Fitting a nanobody to an arginine-rich site on a rhodanese domain

How do you grip a surface where a cluster of arginines sits beside a patch of methionine and isoleucine? Arginine has a charged tip that resists leaving water without a partner, while its greasy neighbours are better off covered. That is the problem posed by this site on a rhodanese domain-containing protein from Echinacea. Every structure and every change in binding described here is computed, and none has been confirmed by measurement.

The target sequence: MSQMSGPQGNMSTSAEEEADPQNCYHDEMVKLVENGGALIIEVRRADEVEAAGMMKNACHIPMDELKEALGLPEDQLKEKYGLEKPKPDGSNVVFTCRSGRRSLIVLEMAKKEFGYTKARHYPGGWNSWVEKNNL

The starting nanobody: QVQLVESGGGLVQAGGSLRLSCAASGSFTYLLNMGWYRQAPGKQRDFLAVITFDGSINYADSVKGRFTISRDNAKNTAYLQMNSLKVEDTAVYYCAASFEVNDVPDYWGQGTQVTVSS

The predicted pose of the binder on its target:
């Protein structure tokens, strides 16, 4: 007999969440922000970023502008947003927003429309960043 | 860009009903949570109701049983059916939309006036 199910399984420890290839978890995000090596794309609205700030070394491309931005030629992307062109498979891209919902939406768009099949997002977002860094 | 356009406001007598509509257009509209707020002169903007993109609904206690939120996903339109209206329901009613529940809305409509007369 089928059962009415809620979410199957509990969210597990950090190690099992790190097994999800589309997620970039907090400890790795800290390293990427400090050392570089990824294109971190912040997709919150401009007013949110102005009020709360954003991660160092992230490029701000509000969600509403992102599809057009990712379609720009490399020199225009760099000039307008300061973003280097992503690798063709998106493996060096991490999206972030406030709580993970918007970054997941744009991750799916980027995979479908730009072939960024290895792009990731930070599921904790700015909320987790602030909390864990005592900001 | 997402745009929200409200309609259906107006003048109604106490005890009457109105149905407000909010049409969303733009990117990712099928993933929006859509809701209604209202603001009377000199008051804060109050939450009334939200319907998530996948159909979950929450109401403010002040309007439970009198107001019903619904959506038509094919039209990306949310509705607020307001019954048993009272003079205290007089306000500007705003459609709002967000990608996240329990978040400041990402988008606001221009508002539509509802005036309830005795």
């Amino acid at each position: 007999m089928s059962q009415m199910s809620g979410p199957q399984g509990n969210m597990s420890t950090s190690a099992e969440e790190e097994a999800d290839p589309q997620n970039c978890y907090h400890d790795e995000m800290v390293k990427l922000v400090e050392n570089g090596g990824a294109l971190i794309i912040e997709v919150r609205r401009a007013d949110e970023v102005e009020a709360a700030g954003m991660m160092k070394n992230a490029c701000h491309i509000p969600m509403d502008e992102l599809k057009e931005a990712l379609g720009l030629p490399e020199d225009q992307l760099k000039e307008k947003y300061g973003l280097e062109k992503p690798k063709p498979d998106g493996s060096n891209v991490v999206f972030t927003c406030r709580s993970g919902r918007r970054s997941l939406i744009v991750l799916e768009m980027a995979k479908k429309e730009f072939g960024y099949t290895k792009a990731r997002h930070y599921p904790g977002g700015w909320n987790s960043w602030v909390e864990k860094n005592n900001l | 860009q997402v745009q929200l356009v409200e309609s259906g406001g107006g003048l109604v007598q106490a005890g009457g009903s109105l149905r407000l509509s909010c049409a969303a257009s733009g990117s990712f509209t099928y993933l929006l949570n859509m809701g209604w707020y209202r603001q009377a002169p000199g008051k804060q903007r109050d939450f009334l109701a939200v319907i998530t993109f996948d159909g979950s609904i929450n109401y403010a206690d002040s309007v439970k049983g009198r107001f019903t939120i619904s959506r038509d996903n094919a039209k990306n339109t949310a509705y607020l059916q307001m019954n048993s209206l009272k003079v205290e329901d007089t306000a500007v009613y705003y459609c709002a939309a967000s990608f996240e529940v329990n978040d400041v809305p990402d988008y606001w409509g221009q508002g539509t006036q509802v005036t309830v007369s005795s």

Residues are numbered sequentially along each chain, without an antibody numbering scheme. In the starting model, the binder's CDR1 loop lays F28 against target M63, I105 and M109, and L31 against target I105. F53 in CDR2 rests on target R101. CDR3 sets F99 against target M63 and R102, offers E100, D103 and D106 to the arginines, and reaches target D64 with Y107. This design is the current lead until a variant beats it.

True or false: F99H makes the nanobody a weaker predicted binder? True, much weaker. The original phenylalanine lies against target M63 and R102 and has a backbone hydrogen bond to target R101. With histidine, the binder has no reliable placement. A smaller, more polar ring may cover this greasy spot poorly.

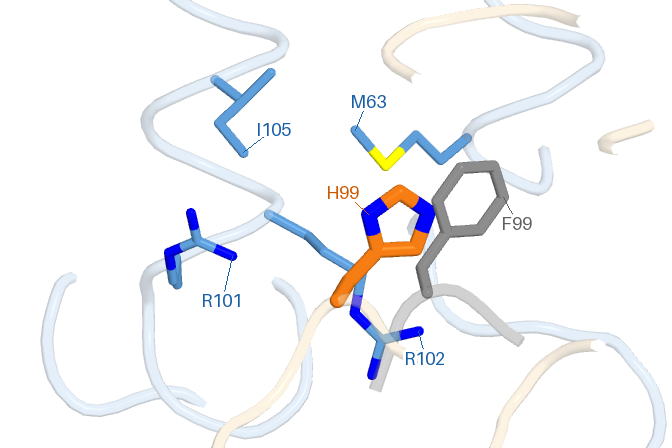
F99H near target M63, R101, R102 and I105, with the old side chain in gray, the new one in orange and target residues in blue. These views use one predicted model apiece and draw its polar contacts as dashes; only those that persist from model to model count as bonds in the text.

Does F28V+F53Q+F99V give better predicted affinity than the current lead has? No, far poorer. The variant strips a ring from each binding loop, rings that together covered target M63, R101, R102, I105 and M109, and no convincing complex emerges. Lost nonpolar coverage is a likely cause, though the blame cannot be divided.

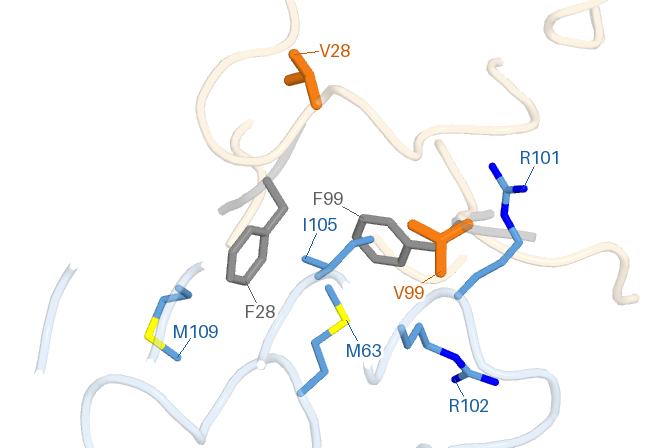
F99V and F28V beside target M63, R101, R102, I105 and M109.

What verdict would you give F99V alone? Unfavourable: predicted binding drops sharply, and the binder's position becomes uncertain. This mutation is therefore damaging even with the other rings intact. Valine is hydrophobic but short and branched, so it probably cannot span target M63 and R102 as phenylalanine does.

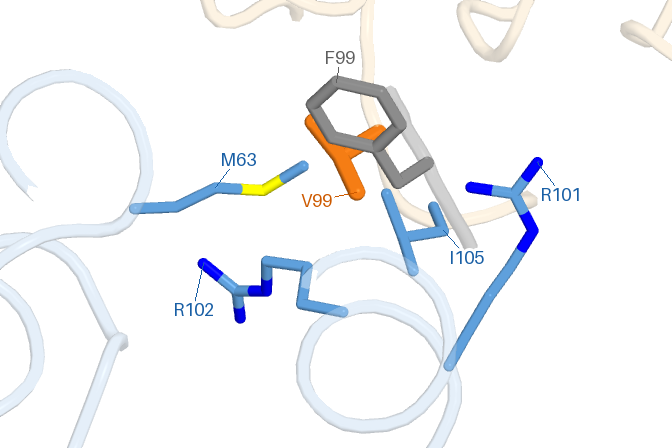
F99V with target M63, R101, R102 and I105.

True or false: F28A+F99L+V104T is expected to bind less tightly than the current lead? True, by a wide margin. No dependable binding geometry remains. Binder V104 had no lasting contact, but F28 and F99 both covered target M63. Alanine offers little surface and leucine lacks a flat face, so either mutation could spoil the fit.

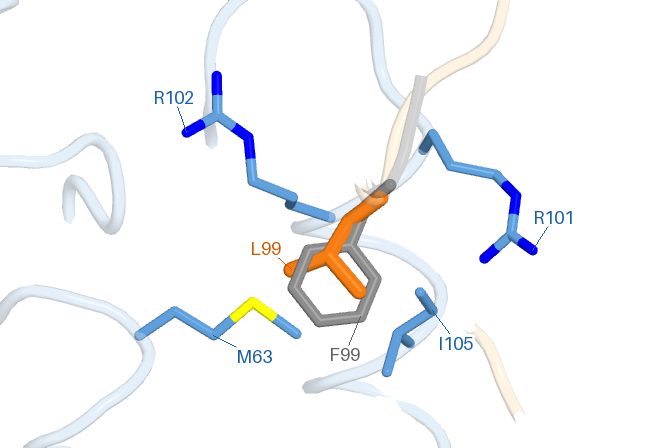
F99L, overlaid on the earlier design's pose, near target M63, R101, R102 and I105.

Is it true that F99K+P105L+D106G weakens modelled binding? It is, severely. Binder D106 formed salt bridges with target R45 and R102, while P105 only grazed target R45. The variant cannot be placed with confidence. Plausibly, it suffers from losing an acid while swapping a ring for a positive charge among arginines.

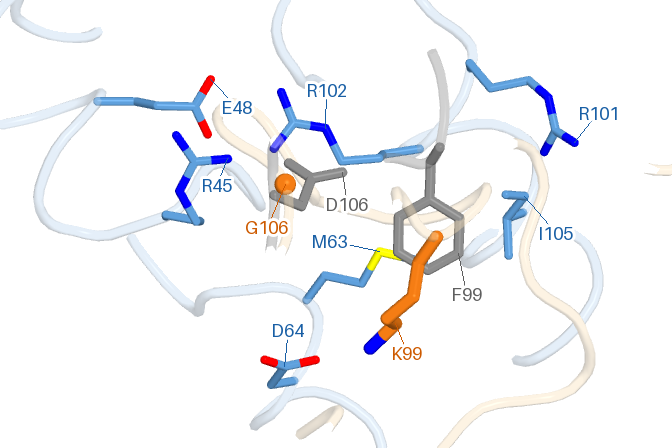
F99K and D106G, overlaid on the earlier pose, near target R45, E48, M63 and R102.

Does E100D improve on the current lead's predicted affinity? No, it is about equal, so the mutation is not kept. In CDR3, the glutamate pairs with target R102, leans on R101 and hydrogen bonds to S99. The shorter aspartate keeps that hydrogen bond and pairs with target R98 instead, apparently an even trade.

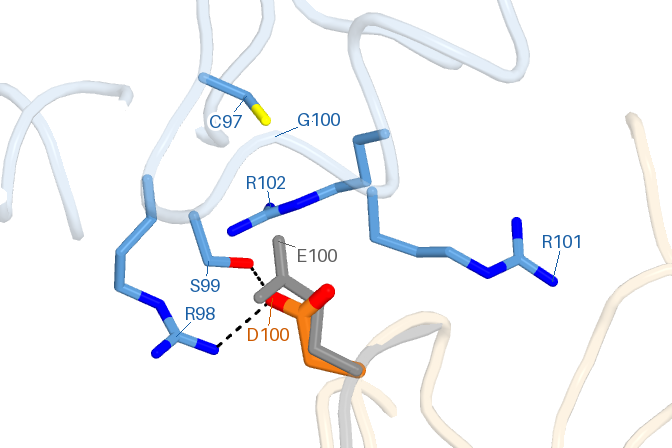
E100D among target R98, S99, R101 and R102.

How would you judge D103E? Neutral: computed binding is flat, and the current lead stays. Either acid at this CDR3 position forms a salt bridge with target R98. With glutamate, however, the binder shifts, losing this position's packing against R98 and the backbone hydrogen bond between its F99 and target R101. The extra reach seems to buy nothing.

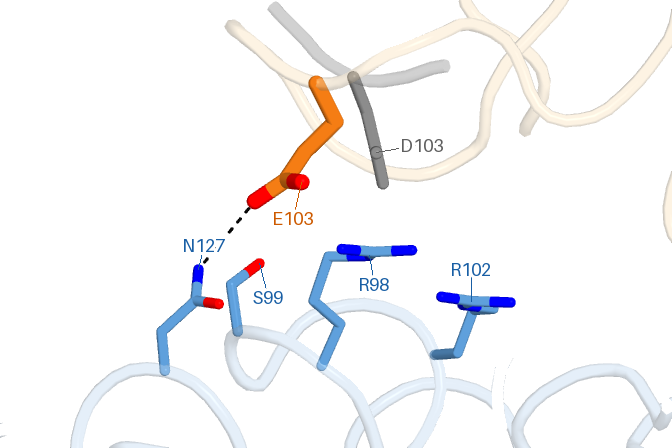
D103E near target R98, S99, R102 and N127.

True or false: F53I+D103L+D106F binds less tightly than the current lead in the prediction? True, far less tightly. The acids that paired with target R45, R98 and R102 become hydrophobic, and the ring on target R101 disappears. No trustworthy pose results, perhaps because the variant would cover arginines without balancing their charge.

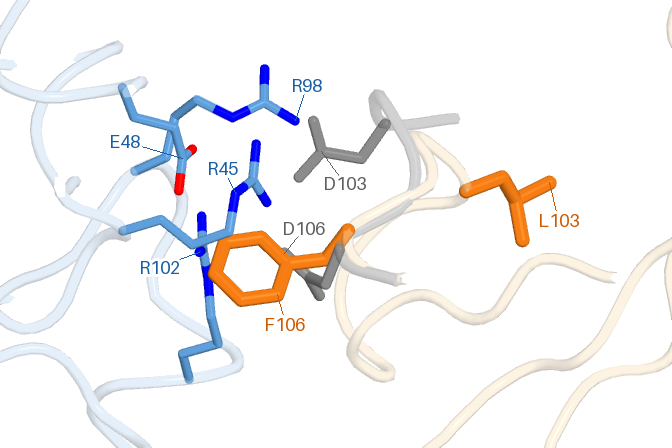
D106F and D103L, overlaid on the earlier pose, near target R45, E48, R98 and R102.

Would you expect F99R+D106E+Y107L to make a weaker binder? The prediction says much weaker, with no settled pose. Binder position 106 stays acidic, but leucine cannot reproduce tyrosine's hydrogen bonding near target D64. An arginine at binder position 99 would also face target R101 and R102, making repulsion one reasonable suspect.

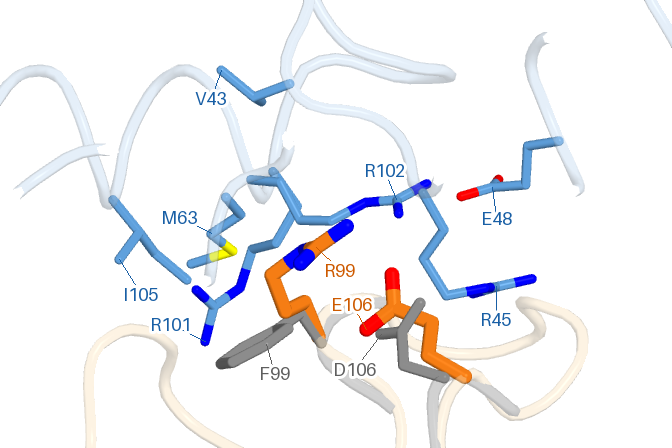
F99R and D106E, overlaid on the earlier pose, near target R45, E48, M63, R101 and R102.

Does L31I+D103L+V104E raise predicted affinity? No, it falls a long way. Binder L31 touched target I105 and had a backbone hydrogen bond to target R101, while D103 paired with target R98. Moving the acid one place along CDR3 preserves net charge, yet the complex becomes uncertain. Charge placement may matter, or isoleucine's branching may disturb CDR1.

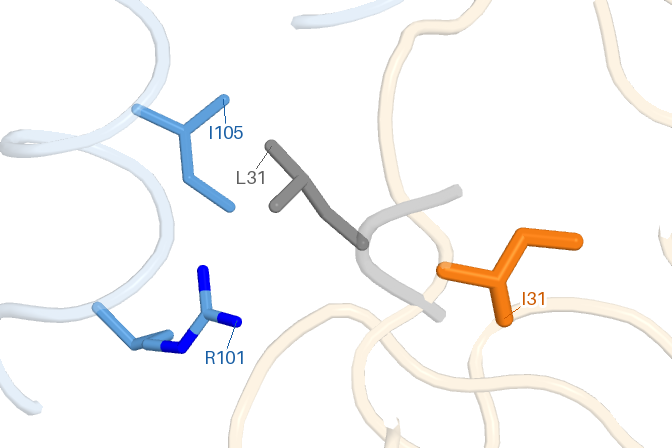
L31I, overlaid on the earlier pose, beside target R101 and I105.

What is your verdict on L31I+F53D+E100Y? Strongly unfavourable for computed binding. All three original residues touched target R101, and binder E100 also engaged target S99 and R102. Tyrosine is bulky and cannot make the glutamate's salt bridge, which may contribute, but there is no credible pose to check this against.

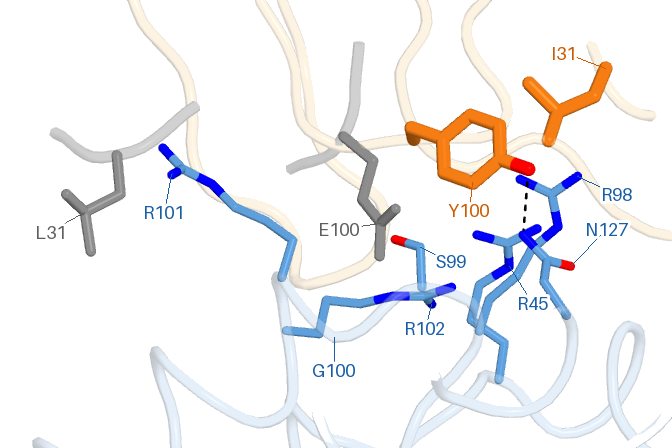
E100Y and L31I with target R98, S99, R101 and R102.

True or false: E100Q+D103S+Y107R has a looser predicted grip than the current lead? True, much looser, and its placement is unresolved. Neutral side chains replace the acids that paired with target R102 and R98. The new arginine could in principle suit target D64, but the combination probably leaves CDR3 too positive for this site.

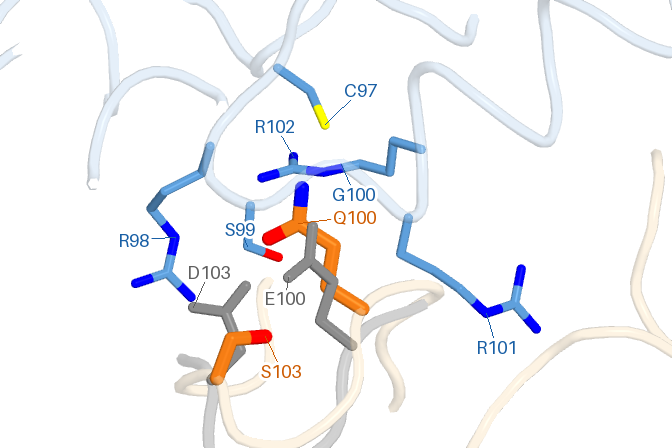
E100Q and D103S, overlaid on the earlier pose, near target R98, S99, R101 and R102.

Is F28V+P105D+D106E a weaker binder in the model? Yes, far weaker, with no well-defined complex. It adds an acid near target R45 and lengthens another, but shrinks the side chain covering target M63, I105 and M109 and removes a proline that may brace CDR3. Extra negative charge is evidently no guarantee.

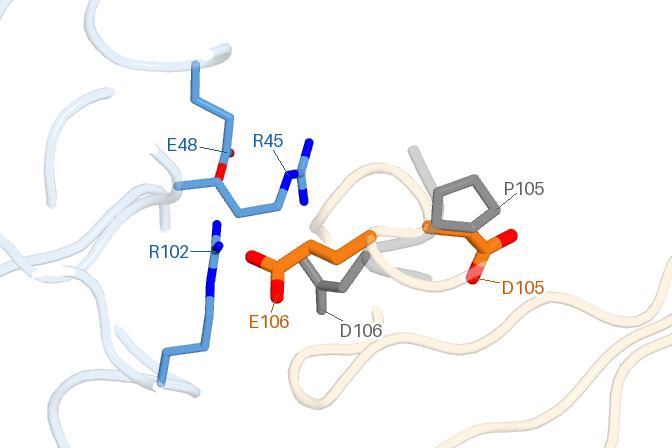
D106E and P105D, overlaid on the earlier pose, near target R45, E48 and R102.

Does E100D+N102D+D103F give better predicted affinity than the current lead has? Yes, and it becomes the current lead. Binder F103 gives up the old contact with target R98, but D102, at a previously idle position, takes over that salt bridge. Binder D100 pairs with both target R98 and R102 and keeps the hydrogen bond to S99.

The binder also shifts: its D106 gains a salt bridge to target R98 and a backbone hydrogen bond to target R45, while its Y107 leaves target D64. Since E100D alone was neutral, the gain appears to need one or both accompanying mutations, perhaps because the acids now gather more effectively around R98.

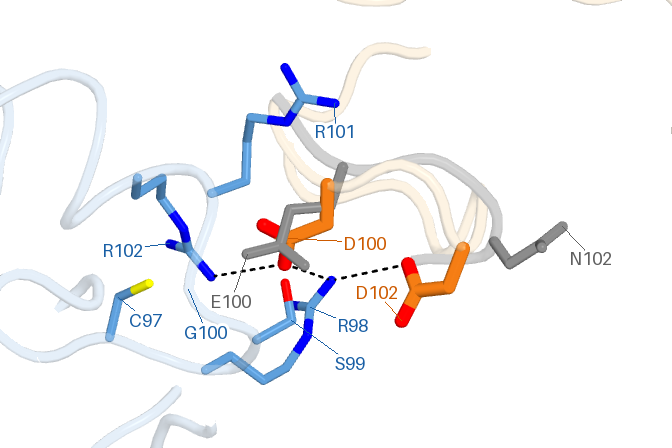
E100D and N102D among target R98, S99, R101 and R102.

What verdict does V101Y earn? Favourable: predicted binding goes up, and the mutation joins the current lead. This CDR3 valine had no consistent contact, whereas tyrosine lies against target R101. Aromatic rings often pair well with arginine's flat, charged tip, and that added contact is the likely source of the gain.

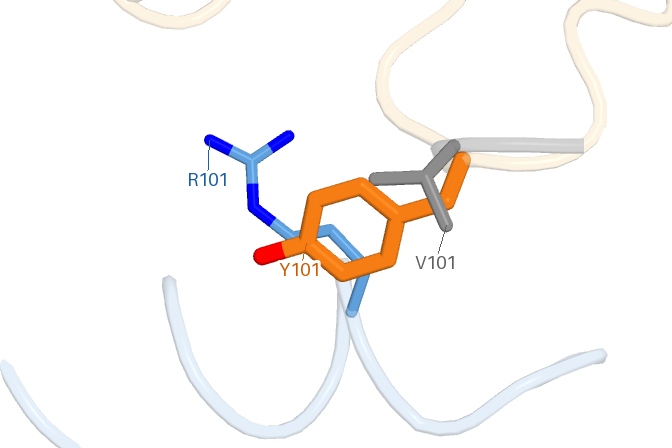
V101Y beside target R101.

True or false: L31F+F53K+F99Y is modelled to bind less tightly than the current lead? False; it is predicted to bind more tightly, and all three mutations are kept. Binder F31 still covers target I105, and Y99 keeps the packing that F99 has by now with target M63, R102 and I105. Both positions lose their backbone hydrogen bonds to target R101, and binder K53 lets go of that arginine too.

Elsewhere, binder Y107 regains its hydrogen bond to target D64, binder D106 trades a salt bridge with target R98 for one with R102, and both lose packing against target R45. Tyrosine probably fits where the other replacements for F99 did not because it preserves the six-membered aromatic ring. Still, this mixed set of contacts does not clearly explain the gain, and no single mutation can claim it.

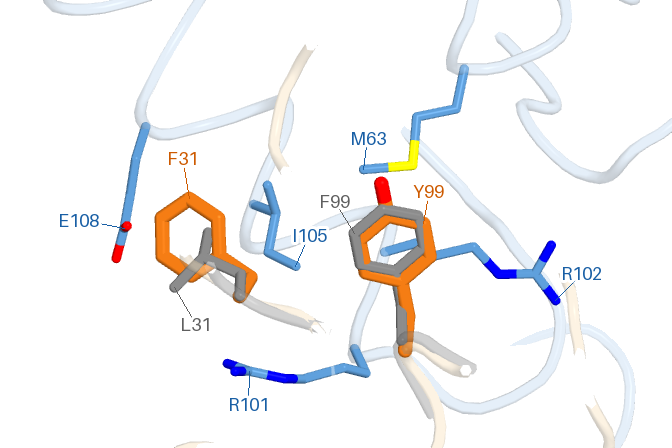
F99Y and L31F with target M63, R101, R102, I105 and E108.

Does I57T make the nanobody a weaker binder? No, its predicted binding barely moves, and the current lead keeps isoleucine. Neither side chain at this CDR2 position holds a contact with the target, which probably explains the indifference.

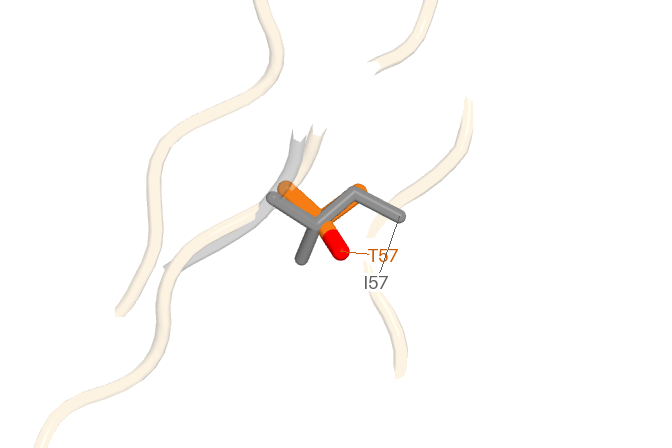
I57T, with no target residue close enough to be drawn.

The best design overall carries L31F+F53K+F99Y+E100D+V101Y+N102D+D103F. It has a confidently modelled interface and is predicted to bind far better than the starting nanobody.

Its sequence: QVQLVESGGGLVQAGGSLRLSCAASGSFTYFLNMGWYRQAPGKQRDFLAVITKDGSINYADSVKGRFTISRDNAKNTAYLQMNSLKVEDTAVYYCAASYDYDFVPDYWGQGTQVTVSS

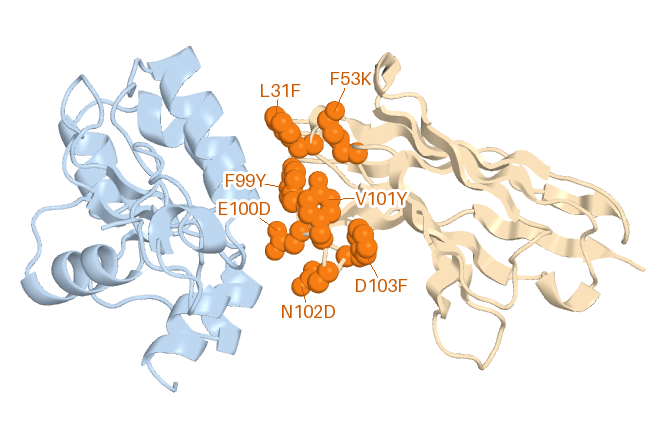
The final complex, with the target in pale blue, the binder in pale orange and side chains that differ from the start as orange spheres.

So what does this target want? Over its nonpolar patch, the predictions favour broad aromatic side chains: binder F28 on target M63, I105 and M109, binder F31 on target I105, and phenylalanine or tyrosine at binder position 99 against target M63, R102 and I105. The evidence is most direct at position 99, where histidine and valine each do great harm alone. A tyrosine at binder position 101 helps on its own and meets target R101, while binder Y107 supplies a hydrogen bond to target D64.

For the remaining arginines, the predictions favour well-placed acids: binder D100 between target R98 and R102, binder D102 on target R98, and binder D106 between target R45 and R102, despite the like charge of target E48 nearby. The binder's original F53 and D103 can go, at least when other residues take over their partners. The combinations to avoid are those that shrink the rings at binder positions 28 or 99, put a positive charge at 99, or strip acids from CDR3 without giving the arginines new partners.